# Shaping a minibinder against a MarR family regulator

A histidine sits on a helix in the middle of this binding site, with arginines and serines around it. It belongs to the target, a MarR family transcriptional regulator from Actinomycetes. The binder is an 85-residue helical miniprotein. All structures here are computed, and every outcome is a prediction drawn from a modelled interface rather than a measurement.

Target sequence: MAEPPAAEQPNWLDPHQLHDWKALAGVLVALPSALESQLRRDSGLSLFSYLVMAGLSEVPDRSMPMSELVAFTQGSASRLSHTVTQLERQGWVTRAPSPDNGRVTLATLTDEGLAKLAEAAPAHVAEVRKLVVDVLGRDELSAVGAACRTLLDALLGVGGCPGQTHPDPA

Starting binder: SVSPEELYEYLQNFIAEQEKGEEGTEGARRAREFFTSLEPGSPEAEELAEFLRSVPEEEADRYLDHLMFYLSDERFDALYRLVKQ

The two are predicted to dock like this:
Amino acid sequence: MAEPPAAEQPNWLDPHQLHDWKALAGVLVALPSALESQLRRDSGLSLFSYLVMAGLSEVPDRSMPMSELVAFTQGSASRLSHTVTQLERQGWVTRAPSPDNGRVTLATLTDEGLAKLAEAAPAHVAEVRKLVVDVLGRDELSAVGAACRTLLDALLGVGGCPGQTHPDPA
Amino acid sequence: SVSPEELYEYLQNFIAEQEKGEEGTEGARRAREFFTSLEPGSPEAEELAEFLRSVPEEEADRYLDHLMFYLSDERFDALYRLVKQ
């Protein structure tokens, strides 16, 4: 019969778990910083701005409720409000009340915003390849992807899948 | 407490690091320490918000754009509320 674990001691990581966790933690710090720097240097965009525009480009009419965009980008409402305001000033995004429900605000990627994204994407994809995709073998990338999806499911629940953002049904 | 001149210098060093890749300077280090230690509700957080309200909106928004990357969601939300009320 297995006894209950001793509740008074932390369940410390063993040396192998700690070794792998430190590697993951290092990537979680270094990778976003490198992508932020690349986008600012090459395109004048923050990483979050790029993600907003990319998300809008992938949905019908390039238009999404602000509440749904918050969920898609996994940012705070304040981060999204700030970012959309900046993108509006550039003419890349607009906000307007939904014709179906005036209490819902839609964010829409403009033709100029789509053009800016298209201009920025090749250098960004090249950086993603340089830092991640081409550093790993195919099997390693698949394993990382599977592990990350498992972690995202645990962290965000079943509704955290990227790319499944749809307009608000109301 | 922190003066408007000090806040401007912190922000300029912070932006220079992000936009030009000028990392590792003493100015950038001090700026990062100031912003990462900034507690919601502190006198320094209120002084930063007051400074951001005192400059043109476009300038304040540029500063917020850079701070957004480094601040936690909680700290950015708190600052944003004070600035945009």
């Amino acid at each position: 019969m297995a006894e209950p674990p001793a509740a008074e001691q932390p369940n410390w990581l063993d040396p192998h778990q700690l070794h792998d966790w430190k590697a993951l933690a290092g990537v979680l710090v270094a990778l976003p910083s490198a992508l932020e720097s690349q986008l600012r240097r090459d395109s004048g965009l923050s990483l979050f701005s790029y993600l907003v525009m990319a998300g809008l480009s992938e949905v019908p009419d390039r238009s999404m409720p602000m509440s749904e965009l918050v969920a898609f980008t996994q940012g705070s409402a304040s981060r999204l409000s700030h970012t959309v305001t900046q993108l509006e000033r550039q003419g890349w995004v607009t906000r307007a009340p939904s014709p179906d429900n005036g209490r819902v605000t839609l964010a829409t990627l403009t033709d100029e915003g789509l053009a800016k994204l298209a201009e920025a994407a090749p250098a960004h994809v090249a950086e993603v390849r340089k830092l991640v995709v081409d550093v790993l073998g195919r099997d390693e990338l698949s394993a990382v992807g599977a592990a990350c999806r498992t972690l995202l499911d645990a962290l965000l629940g079943v509704g955290g899948c990227p790319g499944q953002t749809h307009p608000d049904p109301a | 407490s922190v003066s408007p001149e000090e806040l401007y210098e912190y922000l300029q060093n912070f932006i220079a690091e992000q936009e030009k890749g000028e990392e590792g300077t003493e100015g950038a280090r001090r700026a990062r320490e100031f912003f990462t230690s900034l507690e919601p509700g502190s006198p320094e957080a209120e002084e930063l918000a007051e400074f951001l309200r005192s400059v043109p909106e476009e300038e304040a928004d540029r500063y917020l754009d850079h701070l957004m990357f480094y601040l936690s969601d909680e700290r950015f939300d708190a600052l944003y509320r004070l600035v945009k009320q």

That histidine is His82, and the binder's fourth and fifth helices gather around it. Binder acids form salt bridges with target Arg40, Arg79 and Arg89. Each design is made from, and compared with, the best so far, called the template.

## 1. R62Y

Q: What does R62Y do in the binder's fourth helix?

A: The modelled interface improves, and this becomes the template. Neither side chain contacts the target steadily, so the effect may be indirect. Binder Asp65 gains a hydrogen bond to target His82, and binder Phe69 reaches target Phe48, while some fifth-helix contacts lapse.

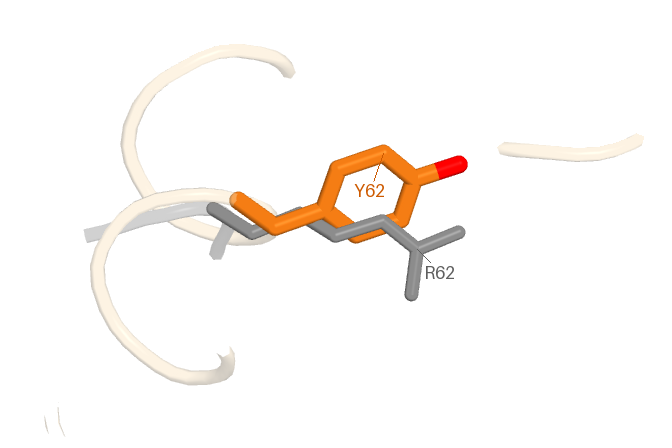
R62Y, with the old side chain gray and the new one orange; target residues, blue in close-ups, are too distant to appear. In every panel, a dashed line is a polar contact in that particular model; only those that persist from model to model count as bonds in the text.

## 2. E58H/L71R

Q: How does the pair E58H/L71R fare?

A: Computed binding goes down sharply, and no reliable bound arrangement emerges. In the template, binder Glu58 grazes target Arg89, and loop residue Leu71 has a backbone hydrogen bond to target Arg79. Added positive charge may be unwelcome near these arginines, but neither swap is isolated.

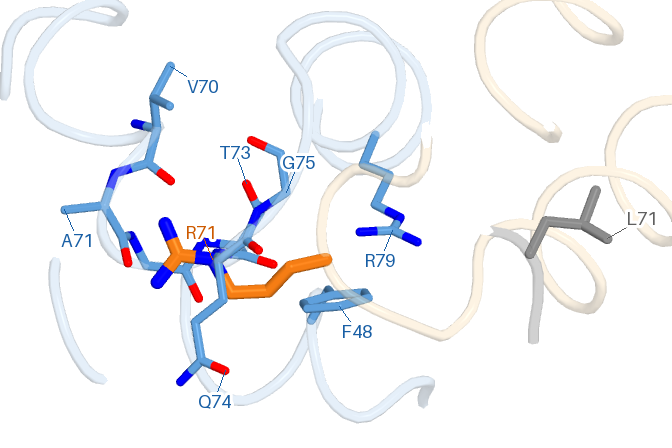
L71R overlaid on the template's pose, near target Phe48, Gln74 and Arg79.

## 3. L64N

Q: What follows when L64N makes a fourth-helix position polar?

A: The modelled interface deteriorates greatly, leaving the binder's placement uncertain. Leu64 only brushes target His82, which hardly explains this. Perhaps the leucine supports the binder's own fold.

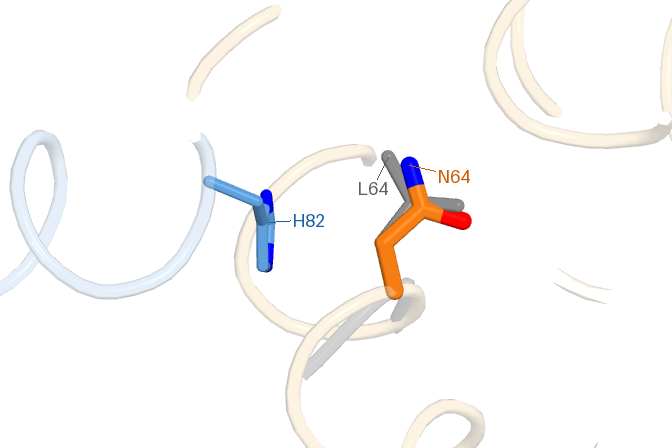
L64N beside target His82.

## 4. Y80A

Q: And if Y80A shortens a side chain in the fifth helix?

A: Computed binding goes far down, with no dependable model of the complex. Tyr80 rests against target Ser78 and His82, a surface that alanine is probably too small to cover.

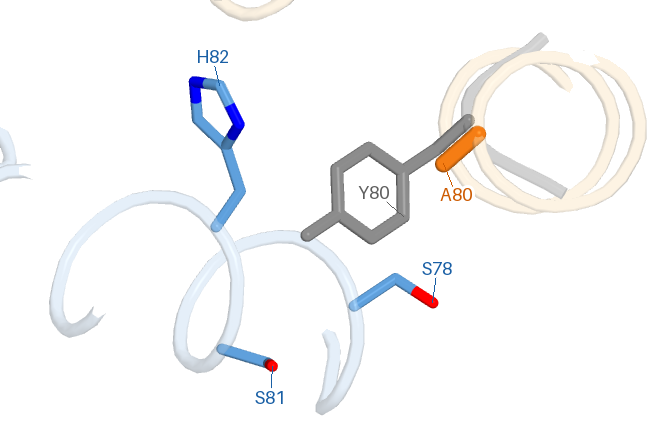
Y80A with target Ser78, Ser81 and His82.

## 5. D73Y

Q: What does D73Y do at the start of the fifth helix?

A: The modelled interface deteriorates. Tyrosine leans on target Ser76 but gives up the aspartate's salt bridge to target Arg79. Binder Met68 also loses its backbone hydrogen bond to that arginine, and the new packing apparently cannot compensate.

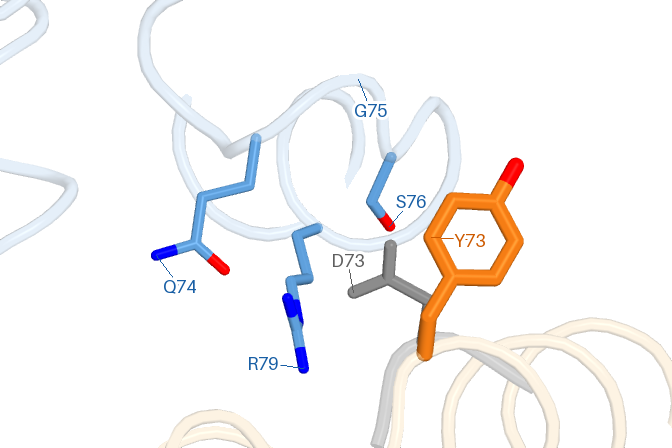
D73Y with target Gln74, Gly75, Ser76 and Arg79.

## 6. F69P/D73N

Q: How about F69P/D73N?

A: Computed binding goes up, and both swaps enter the template. In place of the salt bridge, Asn73 hydrogen-bonds to target Arg79 and the backbone of Gln74 and Gly75, nestling against that loop. In the fourth helix, Pro69 keeps the phenylalanine's contact with target Glu36 but loses Pro32, Ser33 and Phe48. This design alone cannot divide the credit.

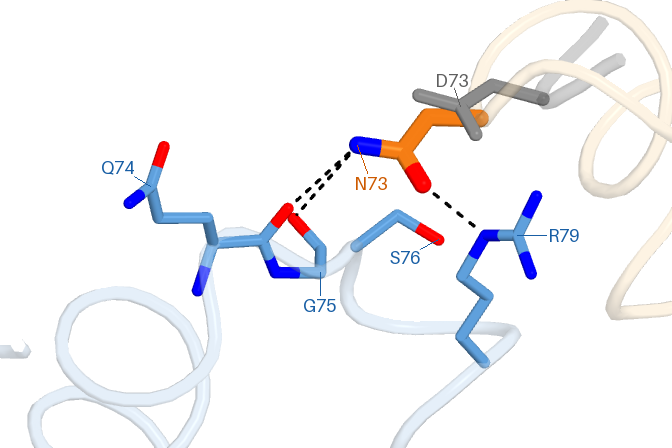
D73N beside target Gln74, Gly75, Ser76 and Arg79.

## 7. R53K

Q: What comes of R53K in the third helix?

A: Computed binding is about level, so the template stays. Both side chains are positive, and neither holds a contact with the target.

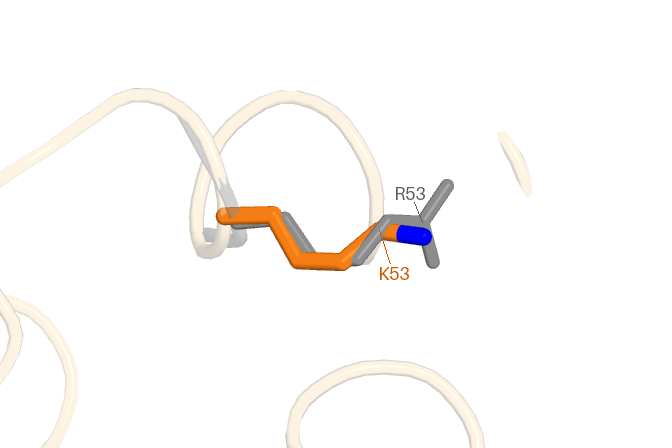
R53K, with no target residue near enough to draw.

## 8. Q18R/E19D/N73S

Q: Where does Q18R/E19D/N73S lead?

A: The modelled interface deteriorates. First-helix positions 18 and 19 only skim the target before and after. Ser73 still hydrogen-bonds to target Arg79 but loses the asparagine's hold on the Gln74 to Ser76 loop. Serine may be too short, though the other swaps could contribute.

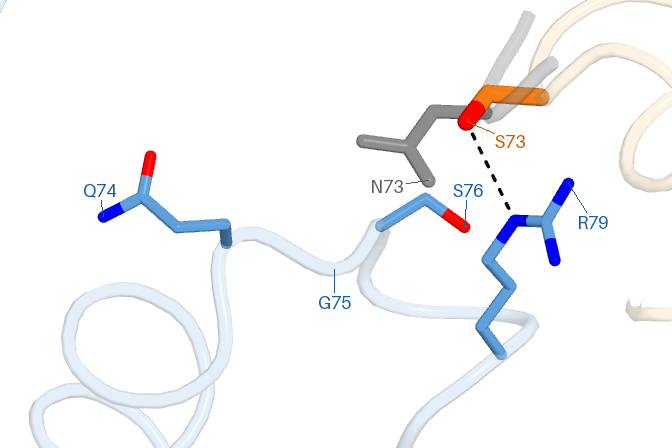
N73S with target Gln74, Gly75, Ser76 and Arg79.

## 9. F14I/E33Q/R75Q

Q: What happens with F14I/E33Q/R75Q, in the first, second and fifth helices?

A: The modelled interface improves, and all three swaps are carried forward. None of these positions has a lasting target contact, and binder Asp65 loses its hydrogen bond to target His82. The contacts do not explain the gain.

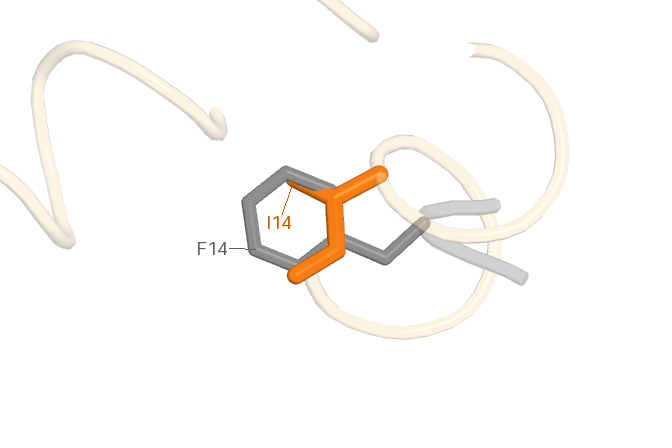
F14I, with no target residue in range.

## 10. E23N/E58D/N73K

Q: How does the template respond to E23N/E58D/N73K?

A: Computed binding goes down steeply, and the binder cannot be placed with confidence. Of the replaced residues, only Asn73 steadily engages the target. A lysine there might be repelled by target Arg79, but it is not tested alone.

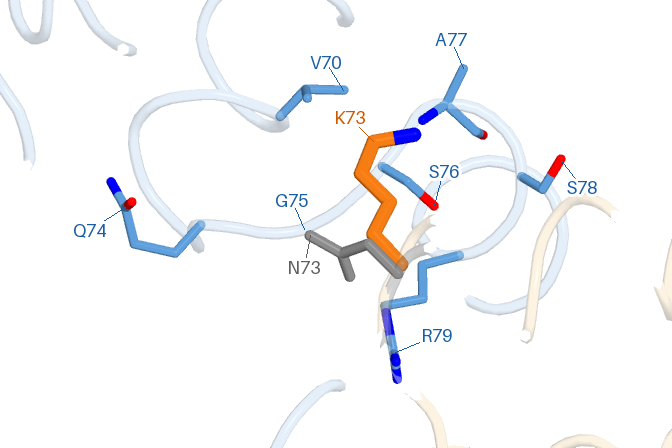
N73K overlaid on the template's pose, near target Gln74, Gly75, Ser76 and Arg79.

## 11. N73D

Q: What if N73D restores the original aspartate?

A: Computed binding goes down. The salt bridge with target Arg79 returns, but the hydrogen bonds to the backbone of target Gln74 and Gly75 disappear. This isolates the asparagine's benefit, probably because its amide can donate hydrogen bonds to backbone carbonyls, which a carboxylate cannot.

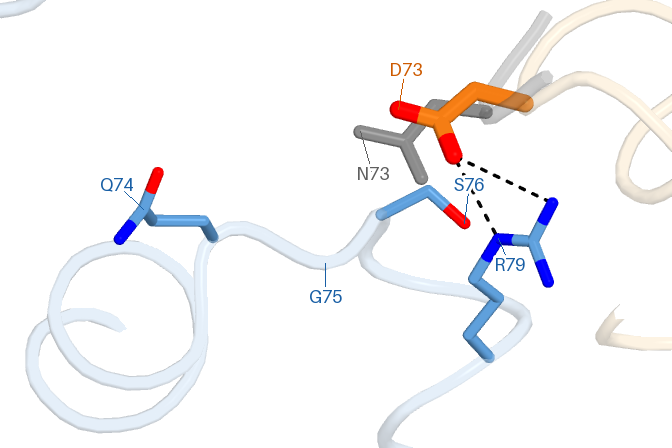
N73D with target Gln74, Gly75, Ser76 and Arg79.

## 12. M68I/Q75R/K84R

Q: What is the effect of M68I/Q75R/K84R?

A: The modelled interface deteriorates badly. Met68 reaches from the fourth helix across target Phe48, Arg79 and His82. Isoleucine touches only Arg79 and loses the backbone hydrogen bond to it. Binder positions 75 and 84 stay off the interface, so the shorter, branched isoleucine is the likeliest cause, though unproven.

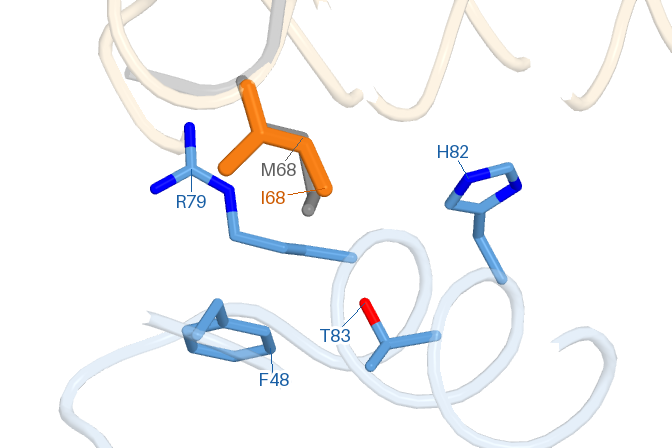
M68I among target Phe48, Arg79, His82 and Thr83.

## 13. G21E/D65Q

Q: G21E/D65Q adds an acid in a loop and removes one from the fourth helix. With what result?

A: Computed binding goes down a long way. Gln65 keeps the backbone hydrogen bond to target Arg40 but loses the salt bridge. Glu21 forms a new one with target Arg41, which seems no substitute, although replacing a loop glycine may carry its own cost.

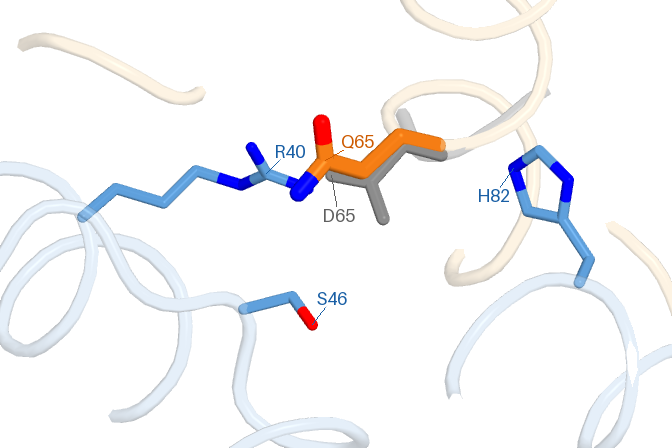
D65Q with target Arg40, Ser46 and His82.

## 14. D65L

Q: And D65L on its own?

A: The modelled interface deteriorates severely. Leucine lies against target His82 and Gln86 but cannot pair with the charge of Arg40. Binder Met68 also slips off target Phe48, and binder Asn73 loses its hydrogen bond to target Gly75. Both replacements of Asp65 remove the same salt bridge, suggesting that its charge matters.

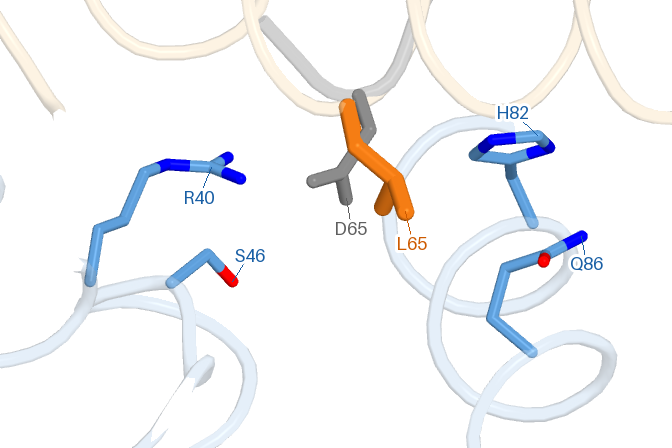
D65L with target Arg40, Ser46, His82 and Gln86.

## 15. D77W

Q: What does D77W bring to the fifth helix?

A: Computed binding goes down heavily, with no trustworthy placement of the binder. Asp77 hydrogen-bonds to target Ser76 and sits against Ser78. A bulky indole probably fits poorly beside these small polar residues.

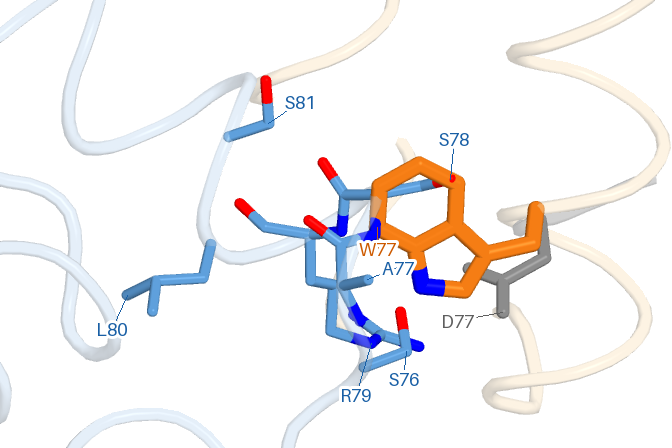
D77W overlaid on the template's pose, near target Ser76, Ser78 and Ser81.

## 16. D77N

Q: How does D77N, which preserves the size, compare with the template?

A: The modelled interface deteriorates. Asn77 hydrogen-bonds to target Ser76 and Ser78, but binder Asn73 loses its grip on target Gln74 and Gly75. The aspartate may help keep this helix aligned with the target loop.

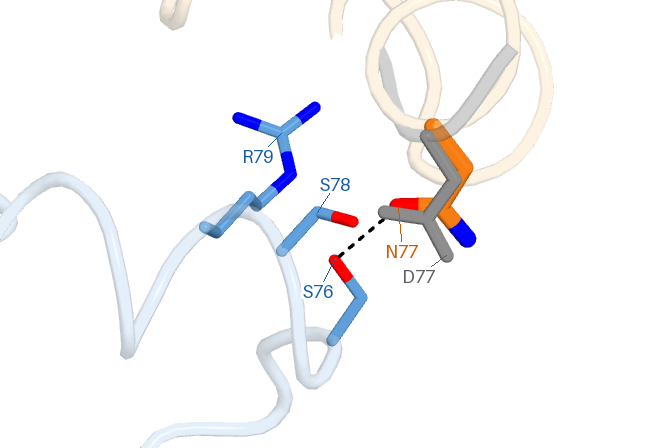
D77N with target Ser76, Ser78 and Arg79.

## 17. Y80W

Q: What about exchanging aromatic rings with Y80W?

A: The modelled interface is essentially unchanged, and the template keeps Tyr80. Tryptophan covers target Ser78 and His82 as tyrosine does. Taken with Y80A, this suggests that a broad ring matters more than which ring it is.

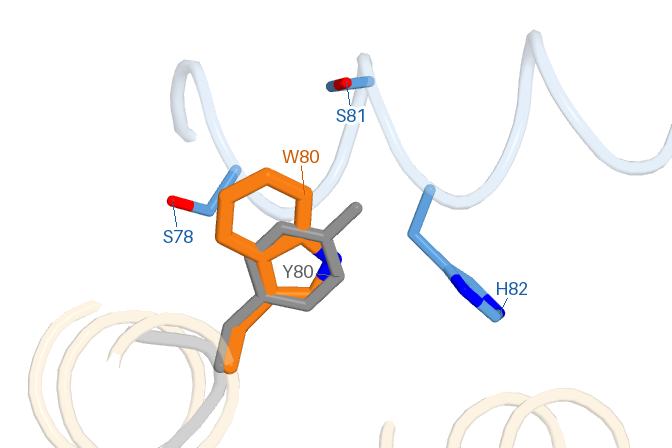
Y80W with target Ser78, Ser81 and His82.

## What this target wants

The best overall is design 9, which carries F14I/E33Q/R62Y/F69P/D73N/R75Q. Its computed binding is far above that of the starting binder, and its interface is predicted with confidence.

Final binder: SVSPEELYEYLQNIIAEQEKGEEGTEGARRARQFFTSLEPGSPEAEELAEFLRSVPEEEADYYLDHLMPYLSNEQFDALYRLVKQ

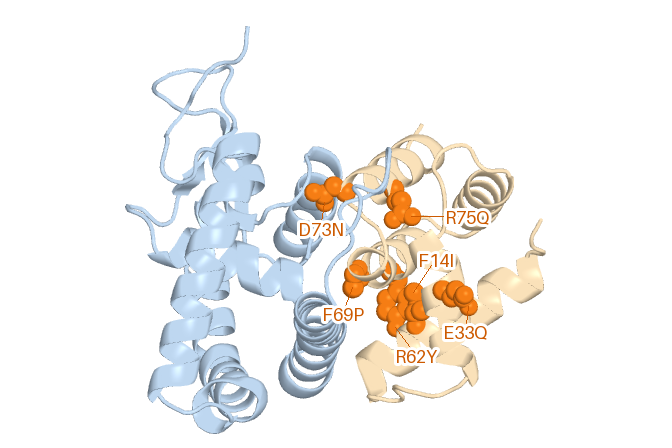
The final complex, with the target pale blue, the binder pale orange and side chains that differ from the start as orange spheres.

The predictions favor an interface carried by the binder's fourth and fifth helices. In the fourth, they favor an acid at position 65 to pair with target Arg40, and probably a long, flexible methionine at 68 to span target Phe48, Arg79 and His82. In the fifth, they favor asparagine at 73 to bond with both the target loop's backbone and Arg79, aspartate at 77 beside target Ser76 and Ser78, and a large aromatic at 80 over target Ser78 and His82. Binder Leu64 appears worth keeping despite its slight contact.

The predictions disfavor neutralizing binder position 65 or 77, shrinking 80 to alanine, and placing a bulky ring at 73 or 77. Less certainly, they also disfavor new positive charges near target Arg79.